The site on this YceI family protein from Exilibacterium tricleocarpae posed a problem of mixed chemistry. Its exposed isoleucines and valine lay among lysine, arginine and glutamate side chains, so a binder had to cover a greasy patch while accommodating charges of both signs.

The target sequence was: MKASWIKRICAMVALVATAGTAAADWQLDPSQSALYFASVKSDTIGEIHAFKTISGTMTKDGQVELLIDLASVETSIPIRNSRMKDMLFEVAKFPQARVSAKVDYPRFNQLGAGESLTQALSIDLELHDRRQTLQTEVQAVKLAGDRILVTAVRPILLNTGDFGLTEGVEKLRAIVQLPSISPMVPITINLVFARHTAP

The starting design was an 83-residue helical minibinder: SKEGEKEMEKLLEEIGKYLPPEFHEMMKEAYEEYKRQGGKHGHDLREQFLLIAYDPKEKYPDKDTSETEEILKKMLKVIDANQ

Folding the sequences together gives this model.
């Protein structure tokens, strides 16, 4: 008569294991969020591009995760979007960029409407075949309706050489017959998190 | 210009003999959009033509691209002259 007791224990362990996973307290609202990056070609021509599909969560322990669908790159030139996916990002092999950071959750969670805070962050960025730690500073502003706007205080500066992107940038430069494409990429973010209301 | 437009339309028809139909349609659509925007974005059109016509030699080393390259060079000259 011990077999039914073992089945009950296995089921209880499975339920405890799923209950032990931290639920996201905040979820990114992609319709109110944006990530832009700039490129400079021929030393003087700046262009602004975006990733149109991003998602993110913030848990009660202050863990923030962002996922950036690299196939969602938007440069306003459809064939350029296609070539960048294939030759630069290699999205068949590396479909997503991932951002991980830890915030001071009590401070974020205690904000009242109209209040703000600033926090220096060490962010881990996984992009292409590399992972790098970047230093940044964010401002969080509490909005109406249990929402938090998060922005970078200053543009984030990324070097494409730090992420194994040099060969892809050079290939695109040569195809389009440009004298240069800058390896330095300024990035701006405007992220809106809404309180996750689980059913 | 009208003369530049007529020359480009002739070149677009000519290059179509050497492109997959999908890429030929991309070039025609890019040119129509350039015209709809008043011919003001020549560097964007130039870039689009180069990206569309790109043929990776690593994948097709035996393909003769000389005809495509010659026609493309003429197309780029028309764009550059209109700017």
């Amino acid at each position: 008569m011990k077999a039914s007791w073992i089945k009950r224990i296995c089921a209880m362990v499975a339920l405890v294991a799923t209950a032990g996973t931290a639920a996201a307290d905040w979820q990114l609202d992609p319709s109110q969020s944006a990530l832009y990056f700039a490129s400079v070609k021929s030393d003087t021509i700046g262009e602004i591009h975006a990733f149109k599909t991003i998602s993110g969560t913030m848990t009660k322990d202050g863990q923030v995760e962002l996922l950036i669908d690299l196939a969602s790159v938007e440069t306003s030139i459809p064939i350029r979007n296609s070539r960048m996916k294939d030759m630069l990002f290699e999205v068949a092999k590396f479909p997503q960029a991932r951002v991980s950071a830890k915030v001071d959750y009590p401070r974020f969670n205690q904000l009242g409407a109209g209040e703000s805070l600033t926090q220096a962050l060490s962010i881990d960025l996984e992009l292409h075949d590399r992972r790098q730690t970047l230093q940044t500073e964010v401002q969080a502003v509490k909005l109406a309706g249990d929402r938090i706007l998060v922005t970078a205080v200053r543009p984030i500066l990324l070097n494409t050489g730090d992420f194994g992107l040099t060969e892809g940038v050079e290939k695109l430069r040569a195809i389009v017959q440009l004298p240069s494409i800058s390896p330095m990429v300024p990035i701006t973010i405007n992220l809106v998190f809404a309180r996750h209301t689980a059913p | 210009s009208k003369e530049g437009e007529k020359e480009m339309e002739k070149l677009l028809e000519e290059i179509g003999k050497y492109l997959p139909p999908e890429f030929h349609e991309m070039m025609k659509e890019a040119y129509e959009e350039y015209k709809r925007q008043g011919g003001k974005h020549g560097h964007d059109l130039r870039e689009q033509f180069l990206l569309i016509a790109y043929d990776p030699k690593e994948k097709y080393p035996d393909k003769d691209t000389s005809e495509t390259e010659e026609i493309l060079k003429k197309m780029l000259k028309v764009i550059d002259a209109n700017q």

All structures and changes in binding here were computed rather than measured, reflecting how a predictive model rated each variant's interface.

The binder's third helix made nearly all the contacts. Its L51 lay against target I79, R80, R83 and V176, flanked by binder L50, I52 and Y54. Binder E47 formed salt bridges with target K41 and R80, but both it and binder D44 sat near a target glutamate, also numbered E47. Each variant was made from, and compared with, the best design so far, the working design.

I52W/L76E lowered predicted affinity. The tryptophan lay on target I79 as the isoleucine had, finding no new partner for its bulk, while binder position 76, on the fourth helix, lost a glancing contact with target Q177.

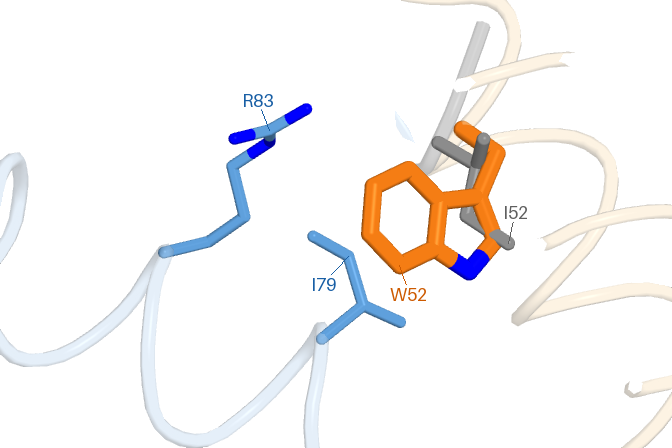
I52W beside target I79 and R83, with the old side chain gray, the new one orange and target residues blue. Each close-up shows one of several predicted models, with close polar atoms joined by dashes; some don't hold up in repeat predictions, and the text doesn't count them.

With L50F/K73Q, the modelled interaction got weaker. The phenylalanine kept the leucine's contacts with target V176 and Q177 and added I175, but binder R46 lost its hydrogen bond to target Q177. Binder position 73 made no lasting contact either way, and the cost could not be assigned to one substitution.

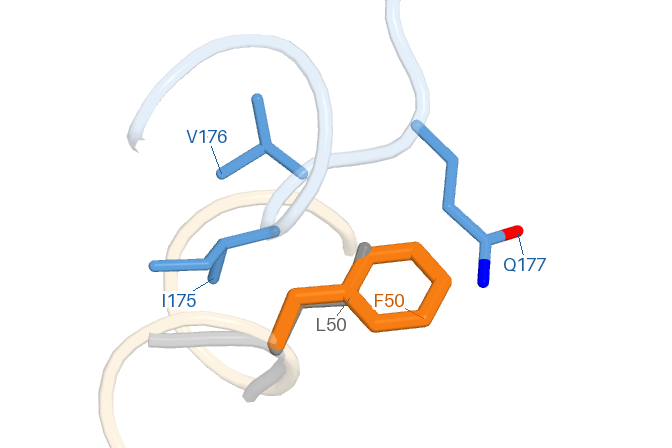
L50F with target I175, V176 and Q177.

Predicted affinity was much lower for D44E/I52E. Binder residue 44 no longer sat near target E47, but residue 52 now held a carboxylate against target I79. Shielding a charge from water with a hydrocarbon side chain is costly, which probably contributed.

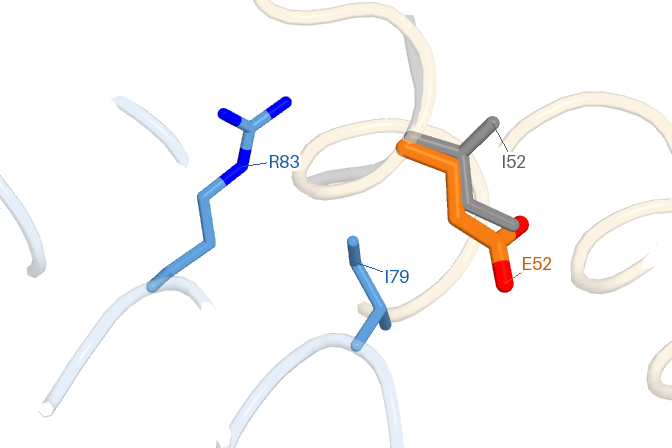
I52E with target I79 and R83.

L50F/P56A raised predicted affinity and became the working design. Binder F50 covered target V176 and Q177, as the leucine had, and position 56 stayed out of steady contact. Elsewhere, binder H43 settled against target I45 and binder D55 formed a salt bridge with target R83, although binder R46 and L51 lost their hydrogen bonds to the target. Since L50F had fared differently alongside K73Q, removing the proline may have helped by letting the third helix adjust.

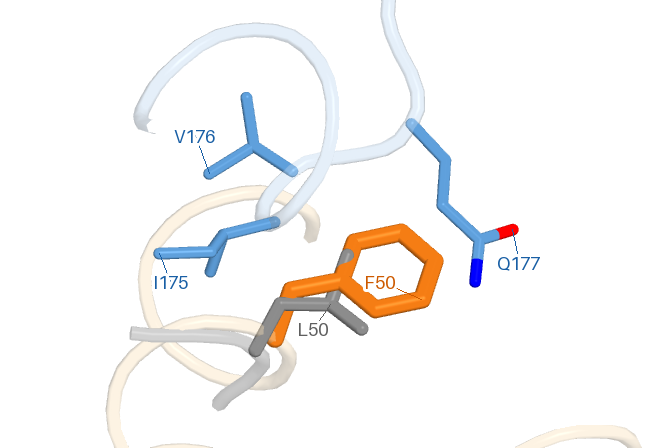
L50F alongside target I175, V176 and Q177.

D44N/L51W weakened the modelled interaction. The asparagine replaced a like-charge approach with hydrogen bonds to target K41 and E47. The tryptophan reached target M87, L172 and I175 but left R80, and binder I52 came off target I79. The large ring may have disturbed the neighbouring packing.

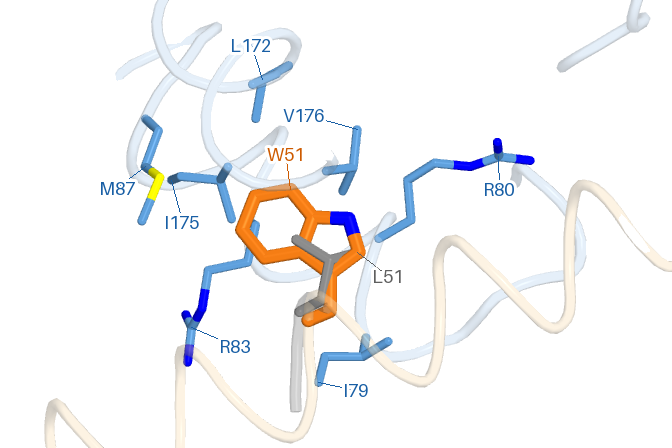
L51W among target I79, R80, R83, M87, L172, I175 and V176.

For E47D/D55W, predicted affinity was lower. The shorter acid at binder position 47 kept the salt bridge to target K41 but lost the one to R80. The tryptophan traded an ion pair with target R83 for contact with I79, which binder M26 no longer touched. New salt bridges from binder D44 and E58 apparently did not compensate.

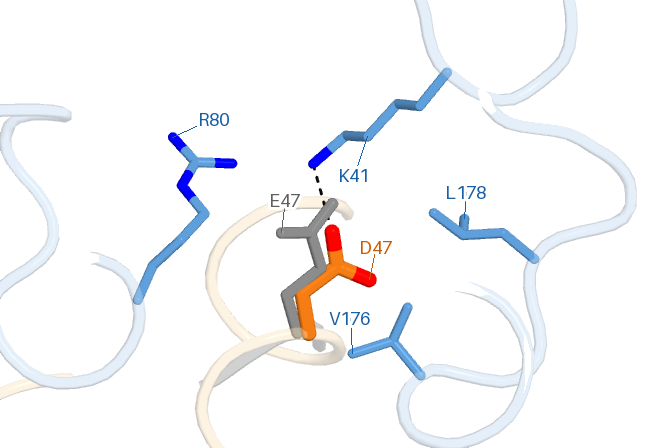
E47D with target K41, R80, V176 and L178.

L51M/D55Y made the modelled interaction much weaker. Methionine lacked the leucine's contact with target R83, and tyrosine rested on target I79 and R83 without the aspartate's charge. Binder E58 took over the pairing with that arginine, while binder M26 lost target I79.

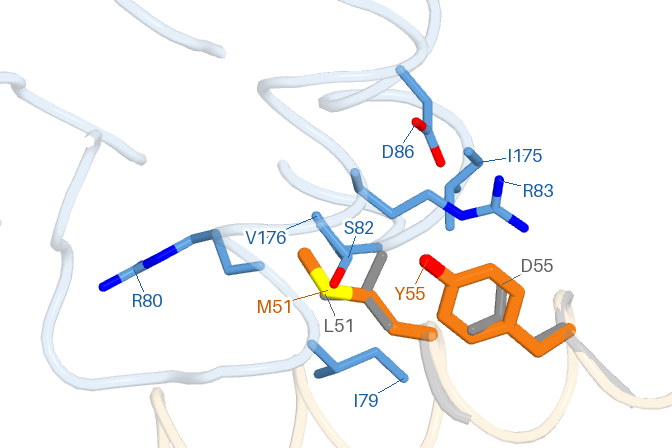
L51M/D55Y with target residues including I79, R80, R83 and V176.

Predicted affinity fell steeply with E47P/E58Q. Proline only brushed the target, giving up the salt bridges to K41 and R80, and its lack of a backbone amide hydrogen may also have unsettled the helix. Binder position 58 had no persistent partner before or after. New hydrogen bonds from binder H43 and R46 evidently did not cover the loss.

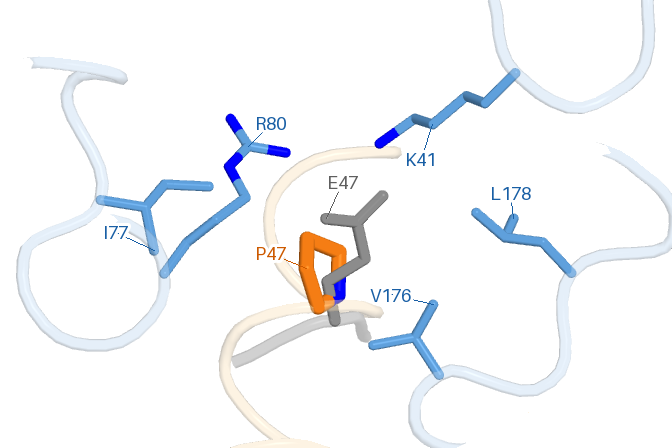
E47P with target K41, I77, R80, V176 and L178.

L51M/D55Q gave a much lower predicted affinity. Methionine again missed target R83, the glutamine only grazed I79 and R83, and binder Y54 left target M87. Both methionine variants had changed how the binder held that arginine, suggesting that the replacement bridge from binder E58 was not enough, though neither separated position 51 from 55.

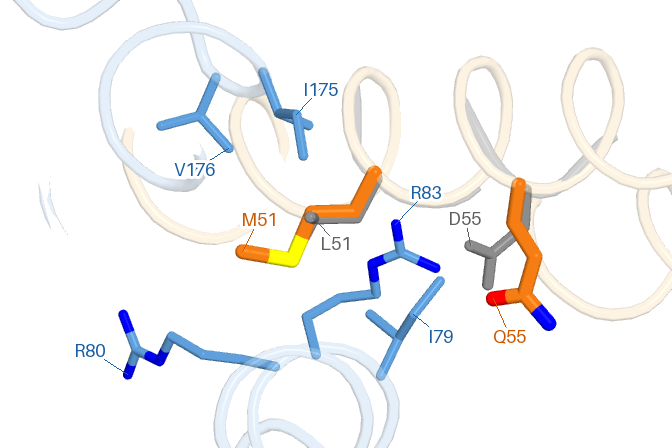
L51M/D55Q with target I79, R80, R83, I175 and V176.

After D44E/F50I, the modelled interaction was weaker. The longer acid remained near target E47 and I77, and isoleucine touched target V176 and Q177 just as phenylalanine had. The contacts offered no clear explanation.

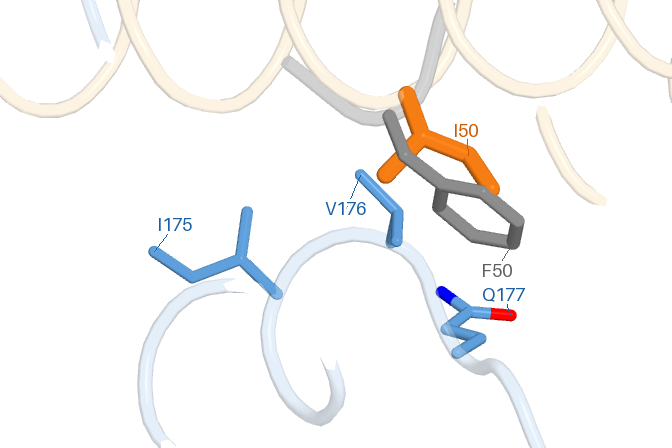
F50I with target I175, V176 and Q177.

L51F/E69K left predicted affinity essentially unchanged and was not carried forward. Phenylalanine retained the leucine's partners and added target L172 and I175, but binder I52 slipped off target I79, so gain and loss may have cancelled. Binder position 69, on the fourth helix, remained outside the interface.

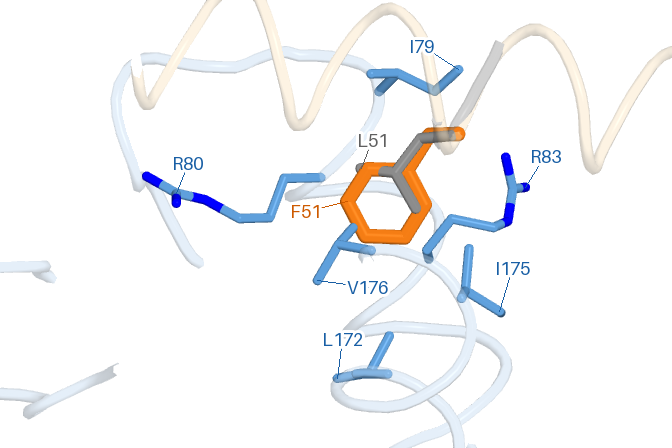
L51F among target I79, R80, R83, L172, I175 and V176.

The modelled interaction was much weaker with D44S/E47A. Serine only skimmed target I77, and alanine still touched target V176 but could not pair with K41 or R80. Both binder acids near target E47 were gone, yet any relief from repulsion seemed to be outweighed by the lost salt bridges.

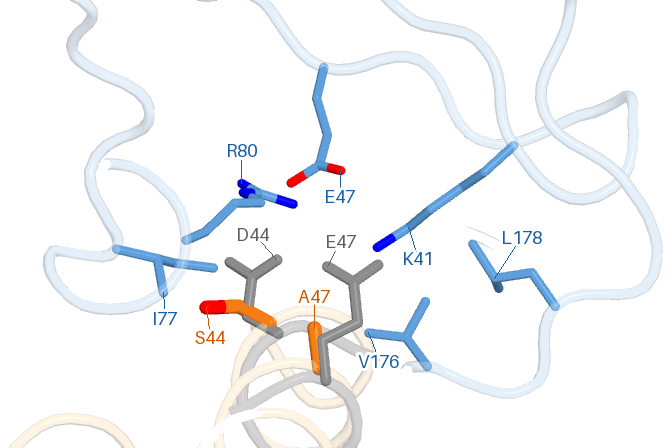
D44S/E47A with target K41, E47, I77, R80, V176 and L178.

E47V/E58D gave a lower predicted affinity. Valine leaned on target I77 in place of the glutamate's contacts with K41, R80 and V176, while binder residue 58 stayed unengaged. A small hydrocarbon was probably a poor partner for two positive charges.

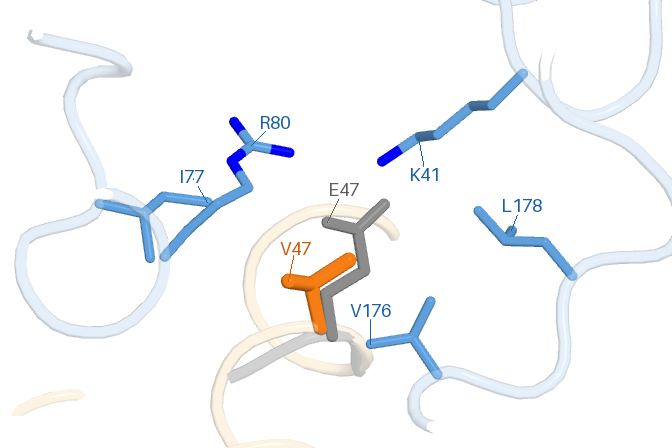
E47V with target K41, I77, R80, V176 and L178.

With E47Q/F50M, the modelled interaction got much weaker. Glutamine, close to glutamate in shape but neutral, made a hydrogen bond to target R80 in place of the salt bridges. Methionine preserved the contacts with target V176 and Q177. This again pointed to the charge at binder position 47, although losing the aromatic ring could have contributed.

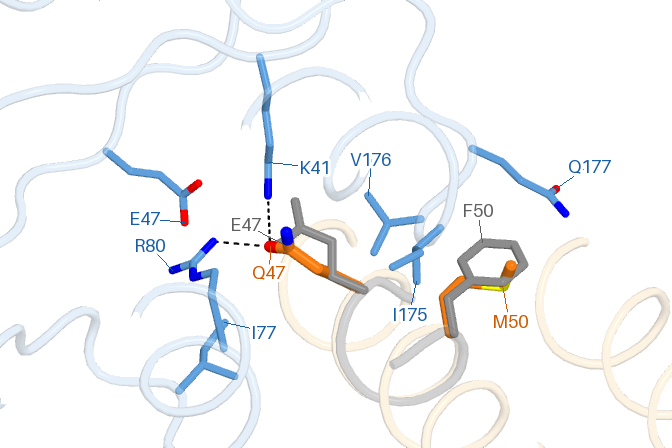
E47Q/F50M with target residues including K41, R80, V176 and Q177.

D44N/E47D strengthened the modelled interaction and became the working design. Binder D47 kept the salt bridge to target K41 and the contact with V176, but let go of R80. Binder N44 hydrogen-bonded to that arginine as well as to target K41 and E47, and binder H43 gained a hydrogen bond to target K41. Each substitution had earlier appeared in a variant with lower predicted affinity. Together they may have complemented each other, the amide removing a repulsion and picking up the arginine that the shorter acid had released.

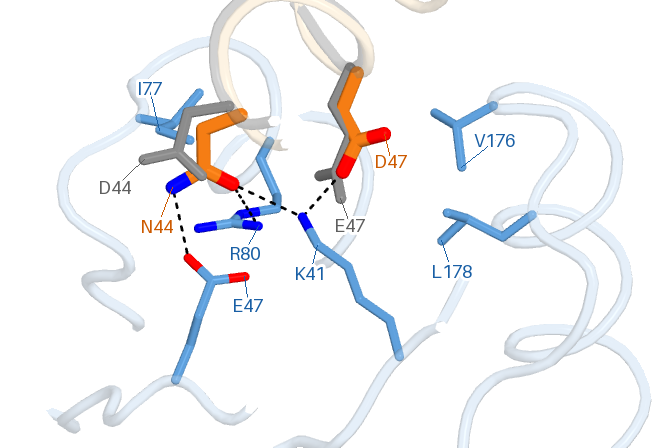
D44N/E47D with target K41, E47, I77, R80, V176 and L178.

H43K/F50Y sharply lowered predicted affinity. Lysine kept only the histidine's contact with target I45, losing K41 and E47, perhaps because it was repelled by the target's lysine. Binder N44 also lost its hydrogen bond to target R80. Tyrosine retained the phenylalanine's packing and added a hydrogen bond to target Q177, so position 43 looked the likelier cause, though it was not tested alone.

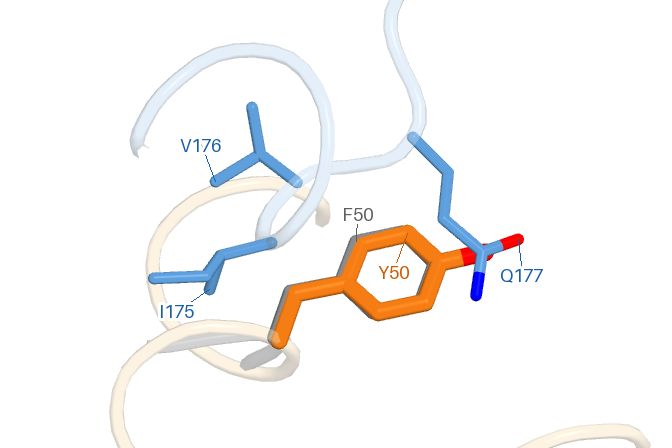
F50Y with target I175, V176 and Q177.

The best design overall carried D44N/E47D/L50F/P56A, with a confidently modelled interface and a much higher predicted affinity than the start.

Its sequence was: SKEGEKEMEKLLEEIGKYLPPEFHEMMKEAYEEYKRQGGKHGHNLRDQFFLIAYDAKEKYPDKDTSETEEILKKMLKVIDANQ

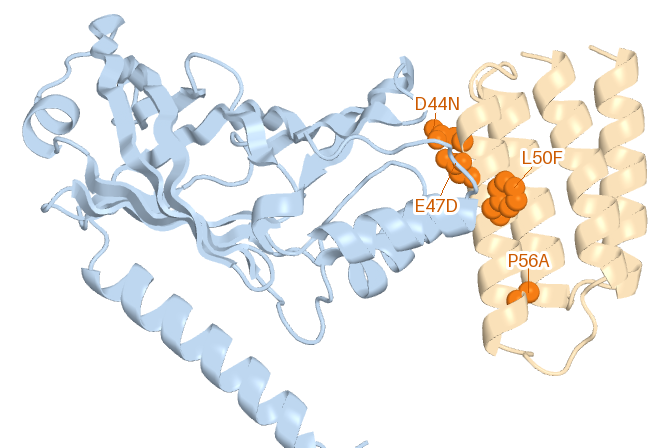
The final complex, with the target pale blue, the binder pale orange and the side chains that differ from the start as orange spheres.

The predictions favored a binder helix with a hydrophobic middle and polar partners at either end. In the middle, binder L51 lay against target I79, R80, R83 and V176, with binder F50 on target V176 and Q177. Binder I52 and M26 covered target I79, and binder Y54 met target M87 and I175. Phenylalanine appeared tolerable at 51, whereas variants with tryptophan or methionine there, tryptophan or glutamate at 52, or isoleucine, methionine or tyrosine at 50 all had lower predicted affinity.

At one end, the predictions favored an acid at binder position 47 facing target K41, best as aspartate supported by a neutral N44 and by H43. At the other, they favored binder D55 paired with target R83, followed by alanine in place of proline. They argued against removing the charge at 47 or 55, lengthening the acid at 44, or putting lysine at 43. Because the substitutions came in pairs, these preferences were better established for the combinations than for any single residue.